# Substitutions in a nanobody directed at TonB

The target is the protein TonB from Massilia.

Target sequence: MPDSVTTEPVVNFKSCRKPEYPPQALAAKVEGTVTLAFLVRADGTVREVVVRKTSGNASLDETARAALAKCRFQPGTVNGAPKEQWTELKYAWVPE

Starting nanobody, numbered sequentially along the chain: EVQLVESGGGLVQAGGSLRLSCVASGIFLGASRLAWYRQPPGNERDWVATIHRKRTKYADSVKGRFTVSRDNAKNTLYLQMNSLEPEDTATYYCWDGHFEIWGQGTLVTVSS

This is the structural model for those sequences.
């Protein structure tokens, strides 16, 4: 059988809320990069966000996950038709 | 897939202007340290400008002529290049210093 043609979901960055630095982590200058996997519905909304790779700080991870779950996406496709698919995005926490 | 893609290069007359764009995918540009570099034909890649949050720095050769900026809503880094000179001819690359990734480059040719 021929291979399917798929495209990954593409985030609309304008739609995303900026995660707010947790005050305790900011005061302690805790930083790191979190990798989040987004399960994007065919309508472009997010069904689920999972921490694929931790920043090293649970508060930073959860704050990014919760805020960025509100992002809208152009949905992924299979043979041109919108379909629920995973995609990954990385978010950097830099206190300065 | 993490990717930076530059655009906006082309042929321009000396004294002219161009605005380069670098669109990121797979990452949020957010608070990353971002930079533009350029590689003139037959030469090494040279630093041009850096932006981190609101702080900017420029190479002496472009200071006053180039402006680096960022629009996080568009996940895009920009380089406004004014008063272009033939010596500005190069392939321009964007670079994210936090994730340590490069774009593929966009060619700028400045004719006399």
């Amino acid at each position: 059988m021929p291979d399917s043609v798929t495209t990954e979901p593409v985030v609309n960055f304008k739609s995303c809320r900026k995660p707010e630095y947790p005050p305790q982590a900011l005061a302690a200058k805790v930083e790191g990069t979190v990798t989040l996997a987004f399960l994007v519905r065919a309508d472009g909304t997010v069904r689920e966000v999972v921490v694929r790779k931790t920043s090293g700080n649970a508060s930073l991870d959860e704050t990014a996950r919760a805020a960025l779950a509100k992002c809208r996406f152009q949905p992924g496709t299979v043979n041109g038709a919108p379909k629920e698919q995973w995609t990954e995005l990385k978010y950097a926490w830099v206190p300065e | 897939e993490v990717q930076l893609v530059e655009s906006g290069g082309g042929l321009v007359q000396a004294g002219g202007s161009l605005r380069l764009s670098c669109v990121a995918s797979g990452i949020f540009l957010g608070a990353s340290r971002l930079a533009w570099y350029r590689q003139p034909p037959g030469n090494e890649r040279d630093w041009v400008a850096t932006i981190h949050r609101k702080r900017t720095k420029y190479a002496d050769s472009v200071k006053g002529r180039f402006t680096v900026s960022r629009d996080n809503a568009k996940n895009t880094l920009y380089l406004q290049m004014n008063s272009l000179e033939p010596e500005d001819t190069a392939t321009y690359y964007c670079w994210d210093g936090h994730f340590e990734i490069w774009g593929q480059g966009t060619l700028v040719t400045v004719s006399s």

Every structure and every effect on binding described here comes from computation, not experiment.

## 1. H52->Y

The first candidate enlarges H52, a residue in the binder's CDR2 that only grazes target V94. Under H52->Y, the predicted interaction with the target is essentially unaffected, and the starting design remains the running best.

The tyrosine rests against V94, and binder R53 gains a hydrogen bond to the backbone of target P95. These added contacts bring no evident benefit.

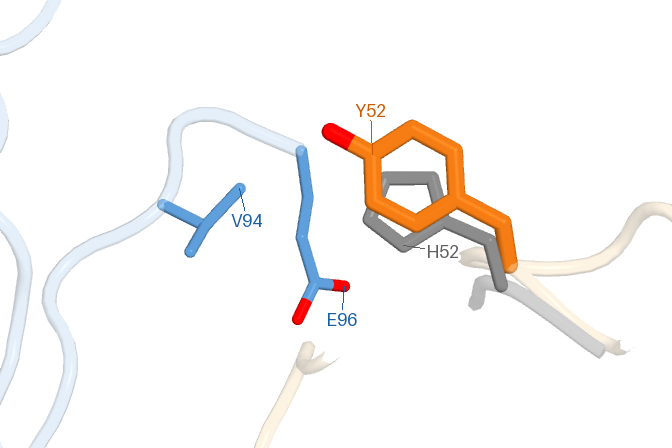
H52->Y beside target V94 and E96, with the old side chain in gray, the new one in orange and target residues in blue. The close-ups each come from a single predicted structure, whose polar contacts are dashed; the text follows the consensus of the predictions, so the two can differ.

## 2. R55->K

R55, also in CDR2, has no lasting contact with the target. The prediction makes R55->K neutral for binding, and it is not kept.

The lysine finds no steady partner either. Exchanging one positive side chain for another outside the contact surface probably changes little that the target can sense.

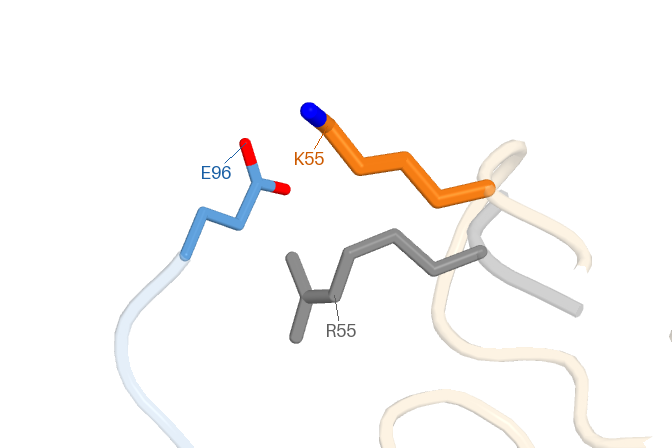
R55->K, shown with target E96.

## 3. G30->E

This substitution places an acidic side chain at G30 in CDR1, where the glycine makes no consistent contact. The computed verdict on G30->E is a large gain, and the candidate becomes the running best.

The glutamate lies against target K18 and forms a salt bridge with it. The likely benefit is that a previously idle position now reaches the target and offers a complementary charge to a basic residue.

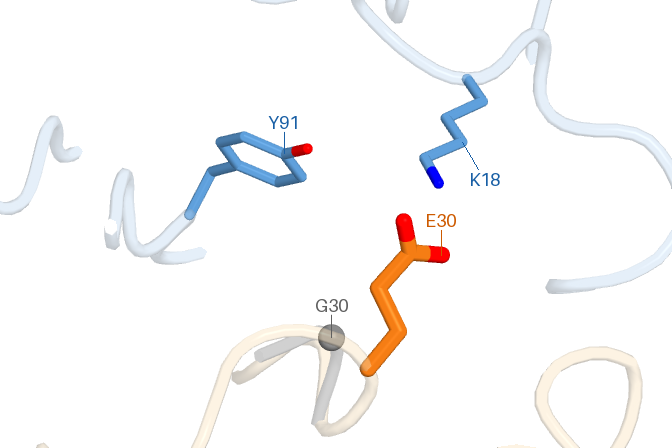
G30->E with target K18 and Y91.

## 4. A31->G

The methyl group of A31, in CDR1, sits against target A92 and V94. In the A31->G variant, the modelled association is weaker than in the running best, so alanine stays.

Glycine scarcely reaches either residue, although binder H52 now meets V94. Removing the methyl group probably leaves a small nonpolar patch less well covered, and glycine may also make the loop more costly to order.

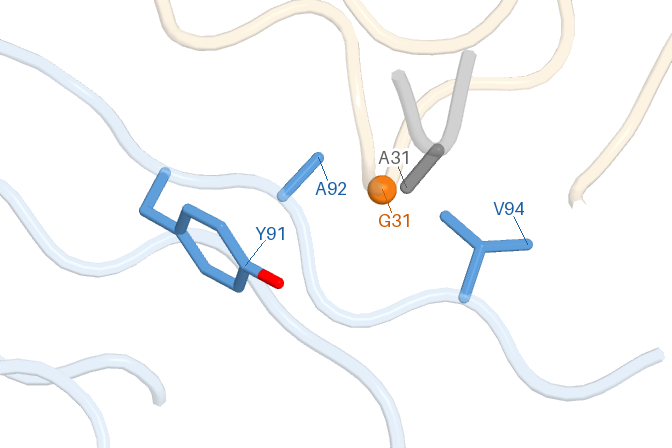
A31->G with target Y91, A92 and V94.

## 5. H98->F

In CDR3, H98 hydrogen-bonds to target T33 and leans on target A92. Introduced into this binder, H98->F is a major setback for predicted binding and is discarded.

The phenylalanine gives up both contacts and lies against target V94 instead, while binder R53 comes close to the like charge of target K18. A larger, wholly nonpolar ring may fit poorly beside T33 and A92, so the missing hydrogen bond need not be the main cause.

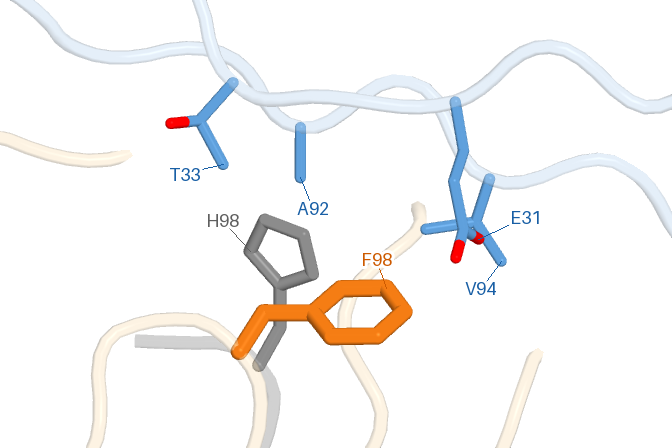
H98->F with target E31, T33, A92 and V94.

## 6. G26->L/F28->L

Two CDR1 residues change together. Both G26 and F28 form backbone-to-backbone hydrogen bonds with target K90, and the F28 ring nestles among target F13, C16, L68, L89 and Y91. Under G26->L/F28->L, interaction with the target is predicted to be strongly disfavoured, and neither substitution is retained.

The variant cannot be placed on the target with any certainty, so its contacts are unknown. Bulk at position 26 could disturb the backbone pairing, and leucine at 28 could underfill the hydrophobic pocket, but this candidate cannot separate the two effects.

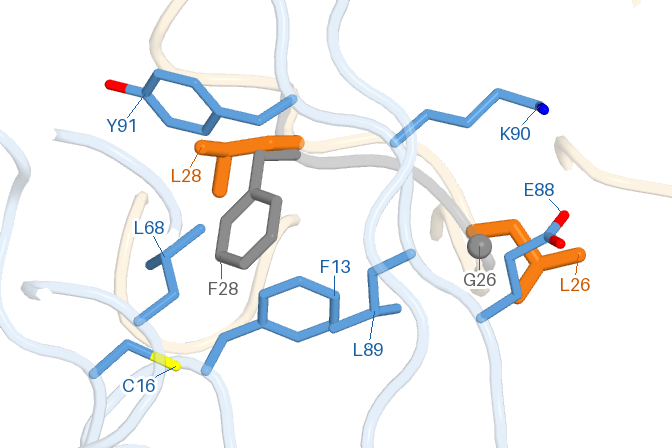
G26->L/F28->L laid onto the earlier design's pose, with target F13, C16, L68, E88, L89, K90 and Y91.

## 7. R53->G

R53 in CDR2 hydrogen-bonds to the backbone of target V94 and lies along target E96. R53->G comes out a loser for predicted binding, and the running best is unchanged.

Glycine loses the hydrogen bond and only brushes E96, and binder A31 no longer rests on V94. A side chain at position 53 appears to help hold the binder against this terminal stretch of the target sequence.

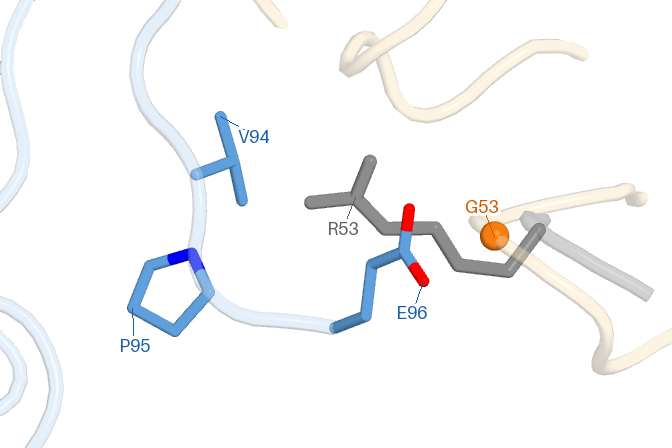
R53->G with target V94, P95 and E96.

## 8. I27->S

I27 in CDR1 presses against target K90. For I27->S, the computed verdict is a heavy loss, and isoleucine is retained.

Serine still touches K90, but binder F99 loses its contact with target A92. Lysine has a long hydrocarbon stem, which a branched nonpolar residue probably covers better than a small polar one. The change at F99 suggests that isoleucine may also help position CDR3.

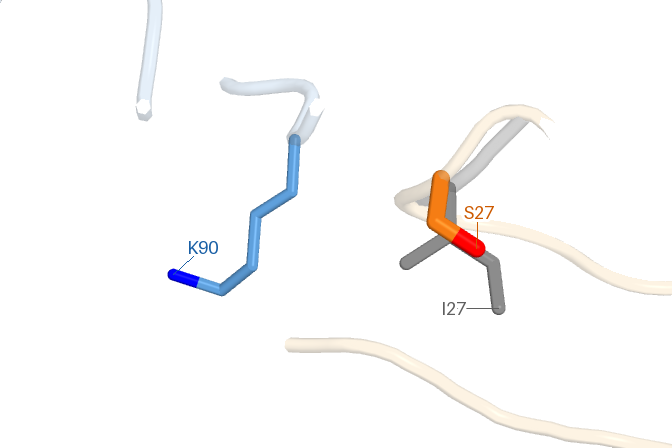
I27->S with target K90.

## 9. F99->W

The ring of F99, in CDR3, lies across target T33, K90 and A92. In the F99->W variant, binding is expected to be weaker than in the running best, and the substitution is dropped.

Tryptophan keeps the contacts with T33 and K90 but not A92, and binder F28 loses its backbone hydrogen bond to K90. The larger ring system may be too bulky to sit here without disturbing the pairing between CDR1 and the target strand.

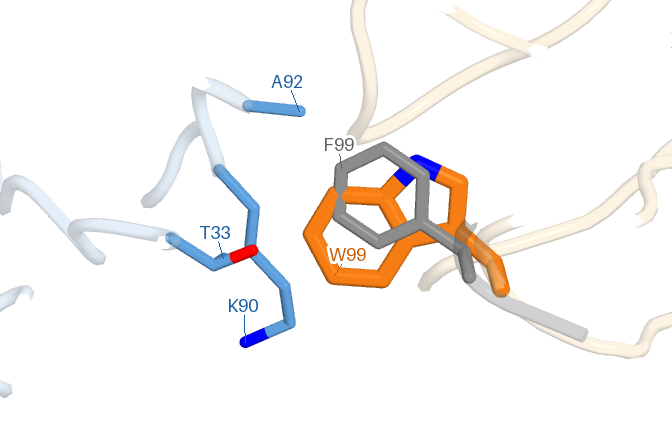
F99->W with target T33, K90 and A92.

## 10. H98->N/E100->K

This candidate alters two CDR3 residues: H98, which hydrogen-bonds to target T33 and touches A92, and E100, which has no stable partner on the target. Introduced together, H98->N/E100->K is an improvement for predicted binding, and both substitutions enter the running best.

N98 keeps the A92 contact without the T33 hydrogen bond, and K100 makes no lasting contact. Elsewhere, binder R33 gains a salt bridge with target E31, and binder R33 and H52 settle against target V94 as binder A31 leaves it. A compact residue at 98 or the charge reversal at 100 may permit this rearrangement, but neither can be credited alone.

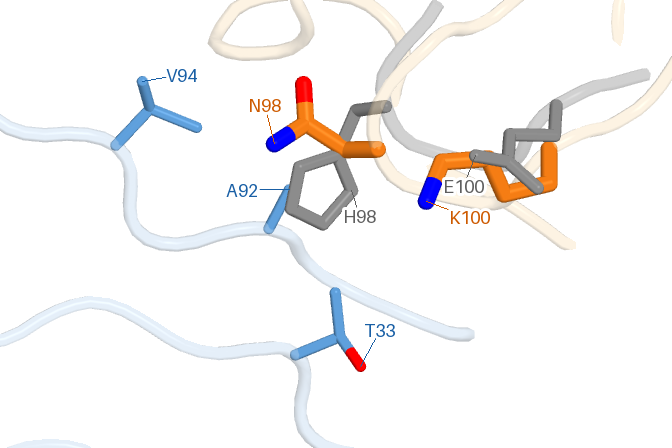
H98->N/E100->K with target T33, A92 and V94.

## 11. F28->L

Here F28 changes by itself, in the pocket formed by target F13, C16, L68, L89 and Y91. Under F28->L, the modelled interaction is strongly disfavoured, so phenylalanine stays.

Leucine preserves the backbone hydrogen bond to target K90 and still touches F13, L68 and Y91, but no longer reaches C16 or L89. Hydrophobicity alone seems insufficient: the pocket probably needs the size and flat face of an aromatic ring.

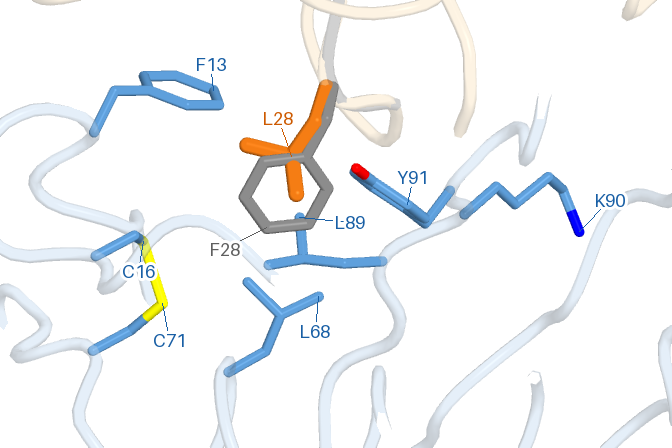
F28->L among target F13, C16, L68, C71, L89, K90 and Y91.

## 12. G26->S

G26 in CDR1 meets the target through a main-chain hydrogen bond with K90. G26->S can be called neutral for predicted binding, and glycine is kept.

Serine makes the same bond and adds no other contact. Because the interaction uses only backbone atoms, a small side chain can apparently be accommodated without contributing.

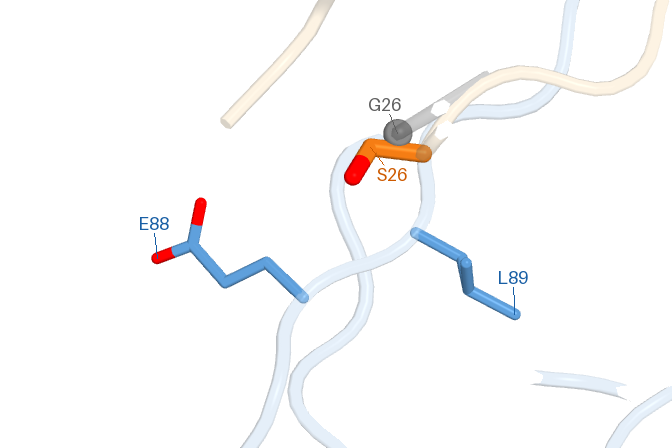
G26->S with target E88 and L89.

## 13. F28->Y

This substitution adds a hydroxyl group to the binder ring that contacts target F13, C16, L68, L89 and Y91. The computed verdict on F28->Y is neutral, and the running best stands.

Tyrosine retains F13, L68, Y91 and the backbone bond to K90, but not C16 or L89. Binder A31 gains a contact with Y91, while the salt bridge from binder R33 to target E31 and the hydrogen bond from binder R53 to target V94 disappear. The preserved aromatic ring may be why tyrosine fares better than leucine, although the contacts do not explain why these losses cost so little.

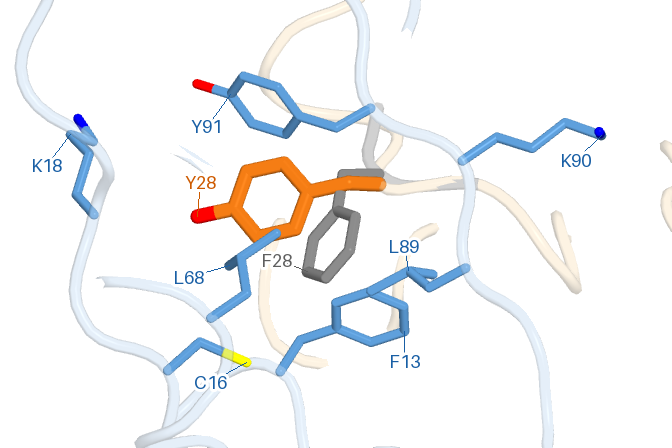
F28->Y among target F13, C16, K18, L68, L89, K90 and Y91.

## 14. F99->Y

In the running best, F99 of CDR3 covers target T33, K90, Y91 and A92. With F99->Y, the predicted hold on the target is weaker, and the candidate is set aside.

Tyrosine adds hydrogen bonds to the backbone of K90 and A92 but loses the Y91 contact. Binder R33 also loses its salt bridge to target E31, and both R33 and H52 part from target V94. Accommodating the hydroxyl may shift the binder at a cost that the new bonds do not repay. As with tryptophan, enlarging this phenylalanine appears to unsettle contacts elsewhere.

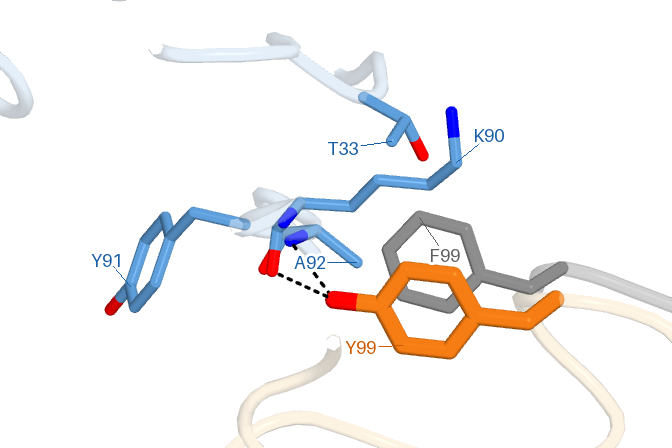
F99->Y with target T33, K90, Y91 and A92.

## 15. R53->H

At this stage R53 in CDR2 hydrogen-bonds to the backbone of target V94 and sits near the positive charge of target K18. In this binder, R53->H is computed to improve binding, and it is carried forward.

Histidine keeps the V94 bond and rests against target E96, while binder H52 gains a hydrogen bond to the backbone of target P95. Being mostly uncharged at neutral pH, histidine probably relieves repulsion from K18 while still supplying the contacts that glycine could not.

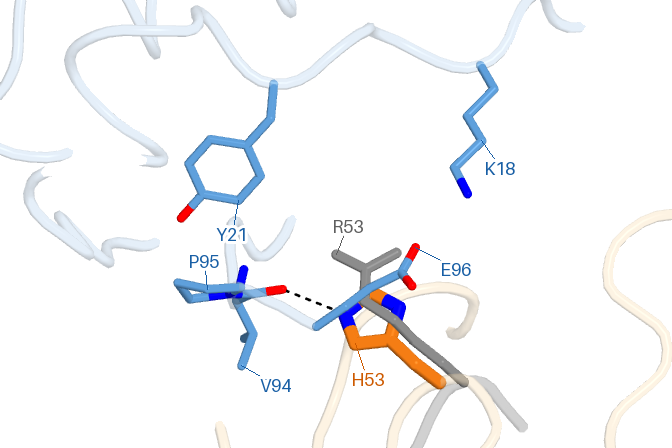
R53->H with target K18, Y21, V94, P95 and E96.

## 16. F28->Y/R33->K

Both substitutions fall in CDR1, where F28 fills the hydrophobic pocket and R33 pairs with target E31 while touching target V94. Under F28->Y/R33->K, interaction with the target is expected to be strongly disfavoured, and the pair is rejected.

Y28 keeps the pocket contacts except L89. K33 still touches V94 but forms no salt bridge, and binder H52 loses its bond to target P95. Since F28->Y alone is neutral in candidate 13, suspicion falls on lysine, which lacks the reach and forked charged group of arginine. However, the running best has changed since then and R33->K is not isolated, so the combination may be responsible.

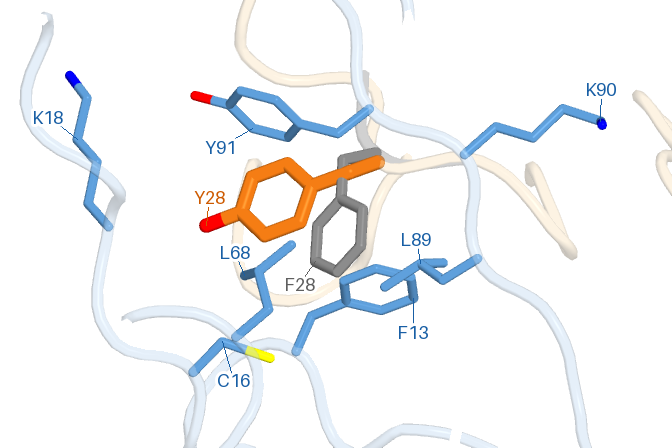
The F28->Y substitution of this pair, with target F13, C16, K18, L68, L89, K90 and Y91.

## 17. E30->D

E30 in CDR1, first modelled in a salt bridge with target K18, now lies against target Y91 and hydrogen-bonds to it. E30->D rates as neutral for predicted binding, and glutamate remains.

The shorter aspartate touches Y91 without the hydrogen bond. That bond therefore seems dispensable, and the negative charge that both residues place in the vicinity of K18 may matter more than their exact reach.

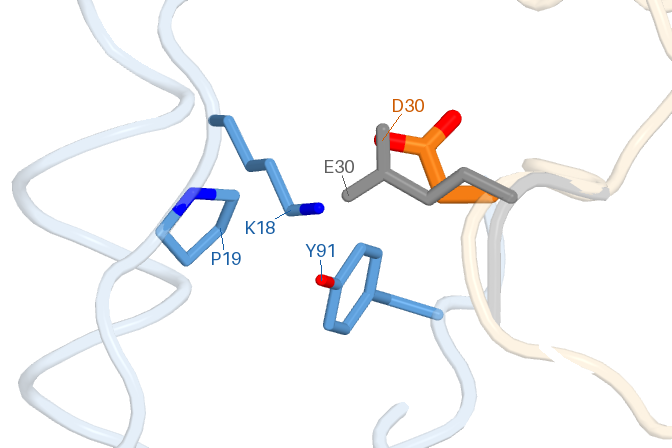
E30->D with target K18, P19 and Y91.

## 18. F28->L

Leucine again replaces F28, now in a binder carrying H53, where the ring still contacts target F13, C16, L68, L89 and Y91. The computed verdict on F28->L is a loss, and phenylalanine is retained.

As before, leucine keeps the backbone bond to target K90 but falls short of C16 and L89. The penalty is less severe than in candidate 11, yet its recurrence supports the inference that leucine underfills the pocket.

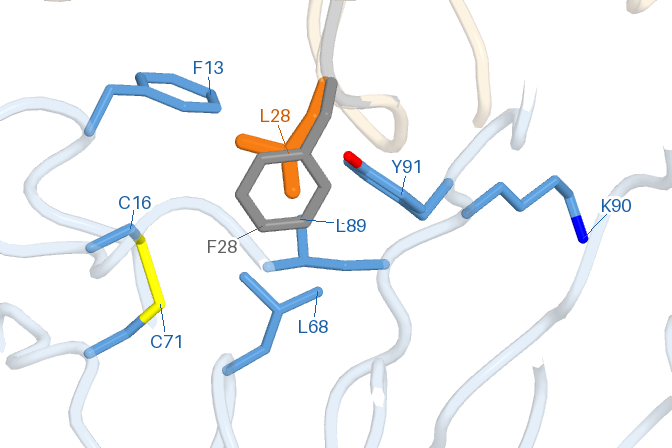
F28->L in the binder carrying H53, with target F13, C16, L68, C71, L89, K90 and Y91.

## The final design and what the target favours

The best design overall carries G30->E/R53->H/H98->N/E100->K. It is predicted to bind far better than the starting nanobody, and its interface is modelled with confidence.

Final sequence: EVQLVESGGGLVQAGGSLRLSCVASGIFLEASRLAWYRQPPGNERDWVATIHHKRTKYADSVKGRFTVSRDNAKNTLYLQMNSLEPEDTATYYCWDGNFKIWGQGTLVTVSS

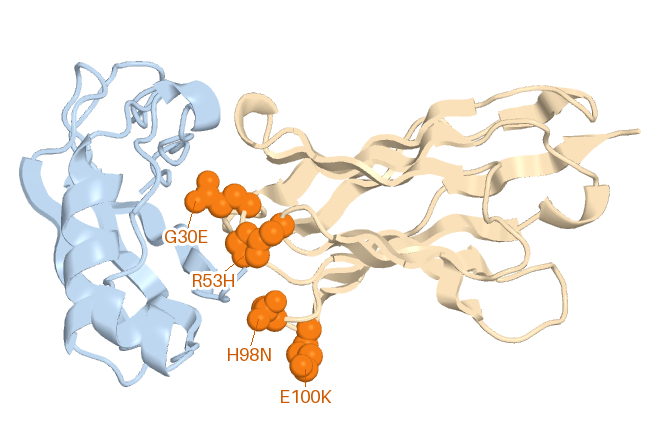
The whole final complex, with the target in pale blue, the binder in pale orange and the side chains that differ from the start as orange spheres.

The predictions favour a binder whose CDR1 pairs with the backbone of target K90 through positions 26 and 28, and which sets an aromatic ring from position 28 among target F13, C16, L68, L89 and Y91. Phenylalanine serves well there, and tyrosine is tolerated as a single substitution. Around this core, they favour glycine or serine at 26, the nonpolar bulk of isoleucine at 27, alanine over glycine at 31, and phenylalanine at 99 across the target's strands. Framework residues V2, A73 and N75 also touch the target, but their preferences are untested.

At the margins, the predictions reward charge that suits the target's own: an acidic residue at 30 near target K18 and Y91, probably arginine at 33 opposite target E31, and histidine at 53, where it engages target V94 and E96 without bringing a full positive charge near K18. Asparagine at 98 and lysine at 100 are supported only as a pair.

The changes to avoid, on these predictions, are leucine at 28, serine at 27, glycine at 31 or 53, phenylalanine at 98, larger aromatics at 99, and tyrosine at 28 combined with lysine at 33. An added contact or hydrogen bond is not enough by itself, and each substitution is best judged by what it does to the whole modelled interface.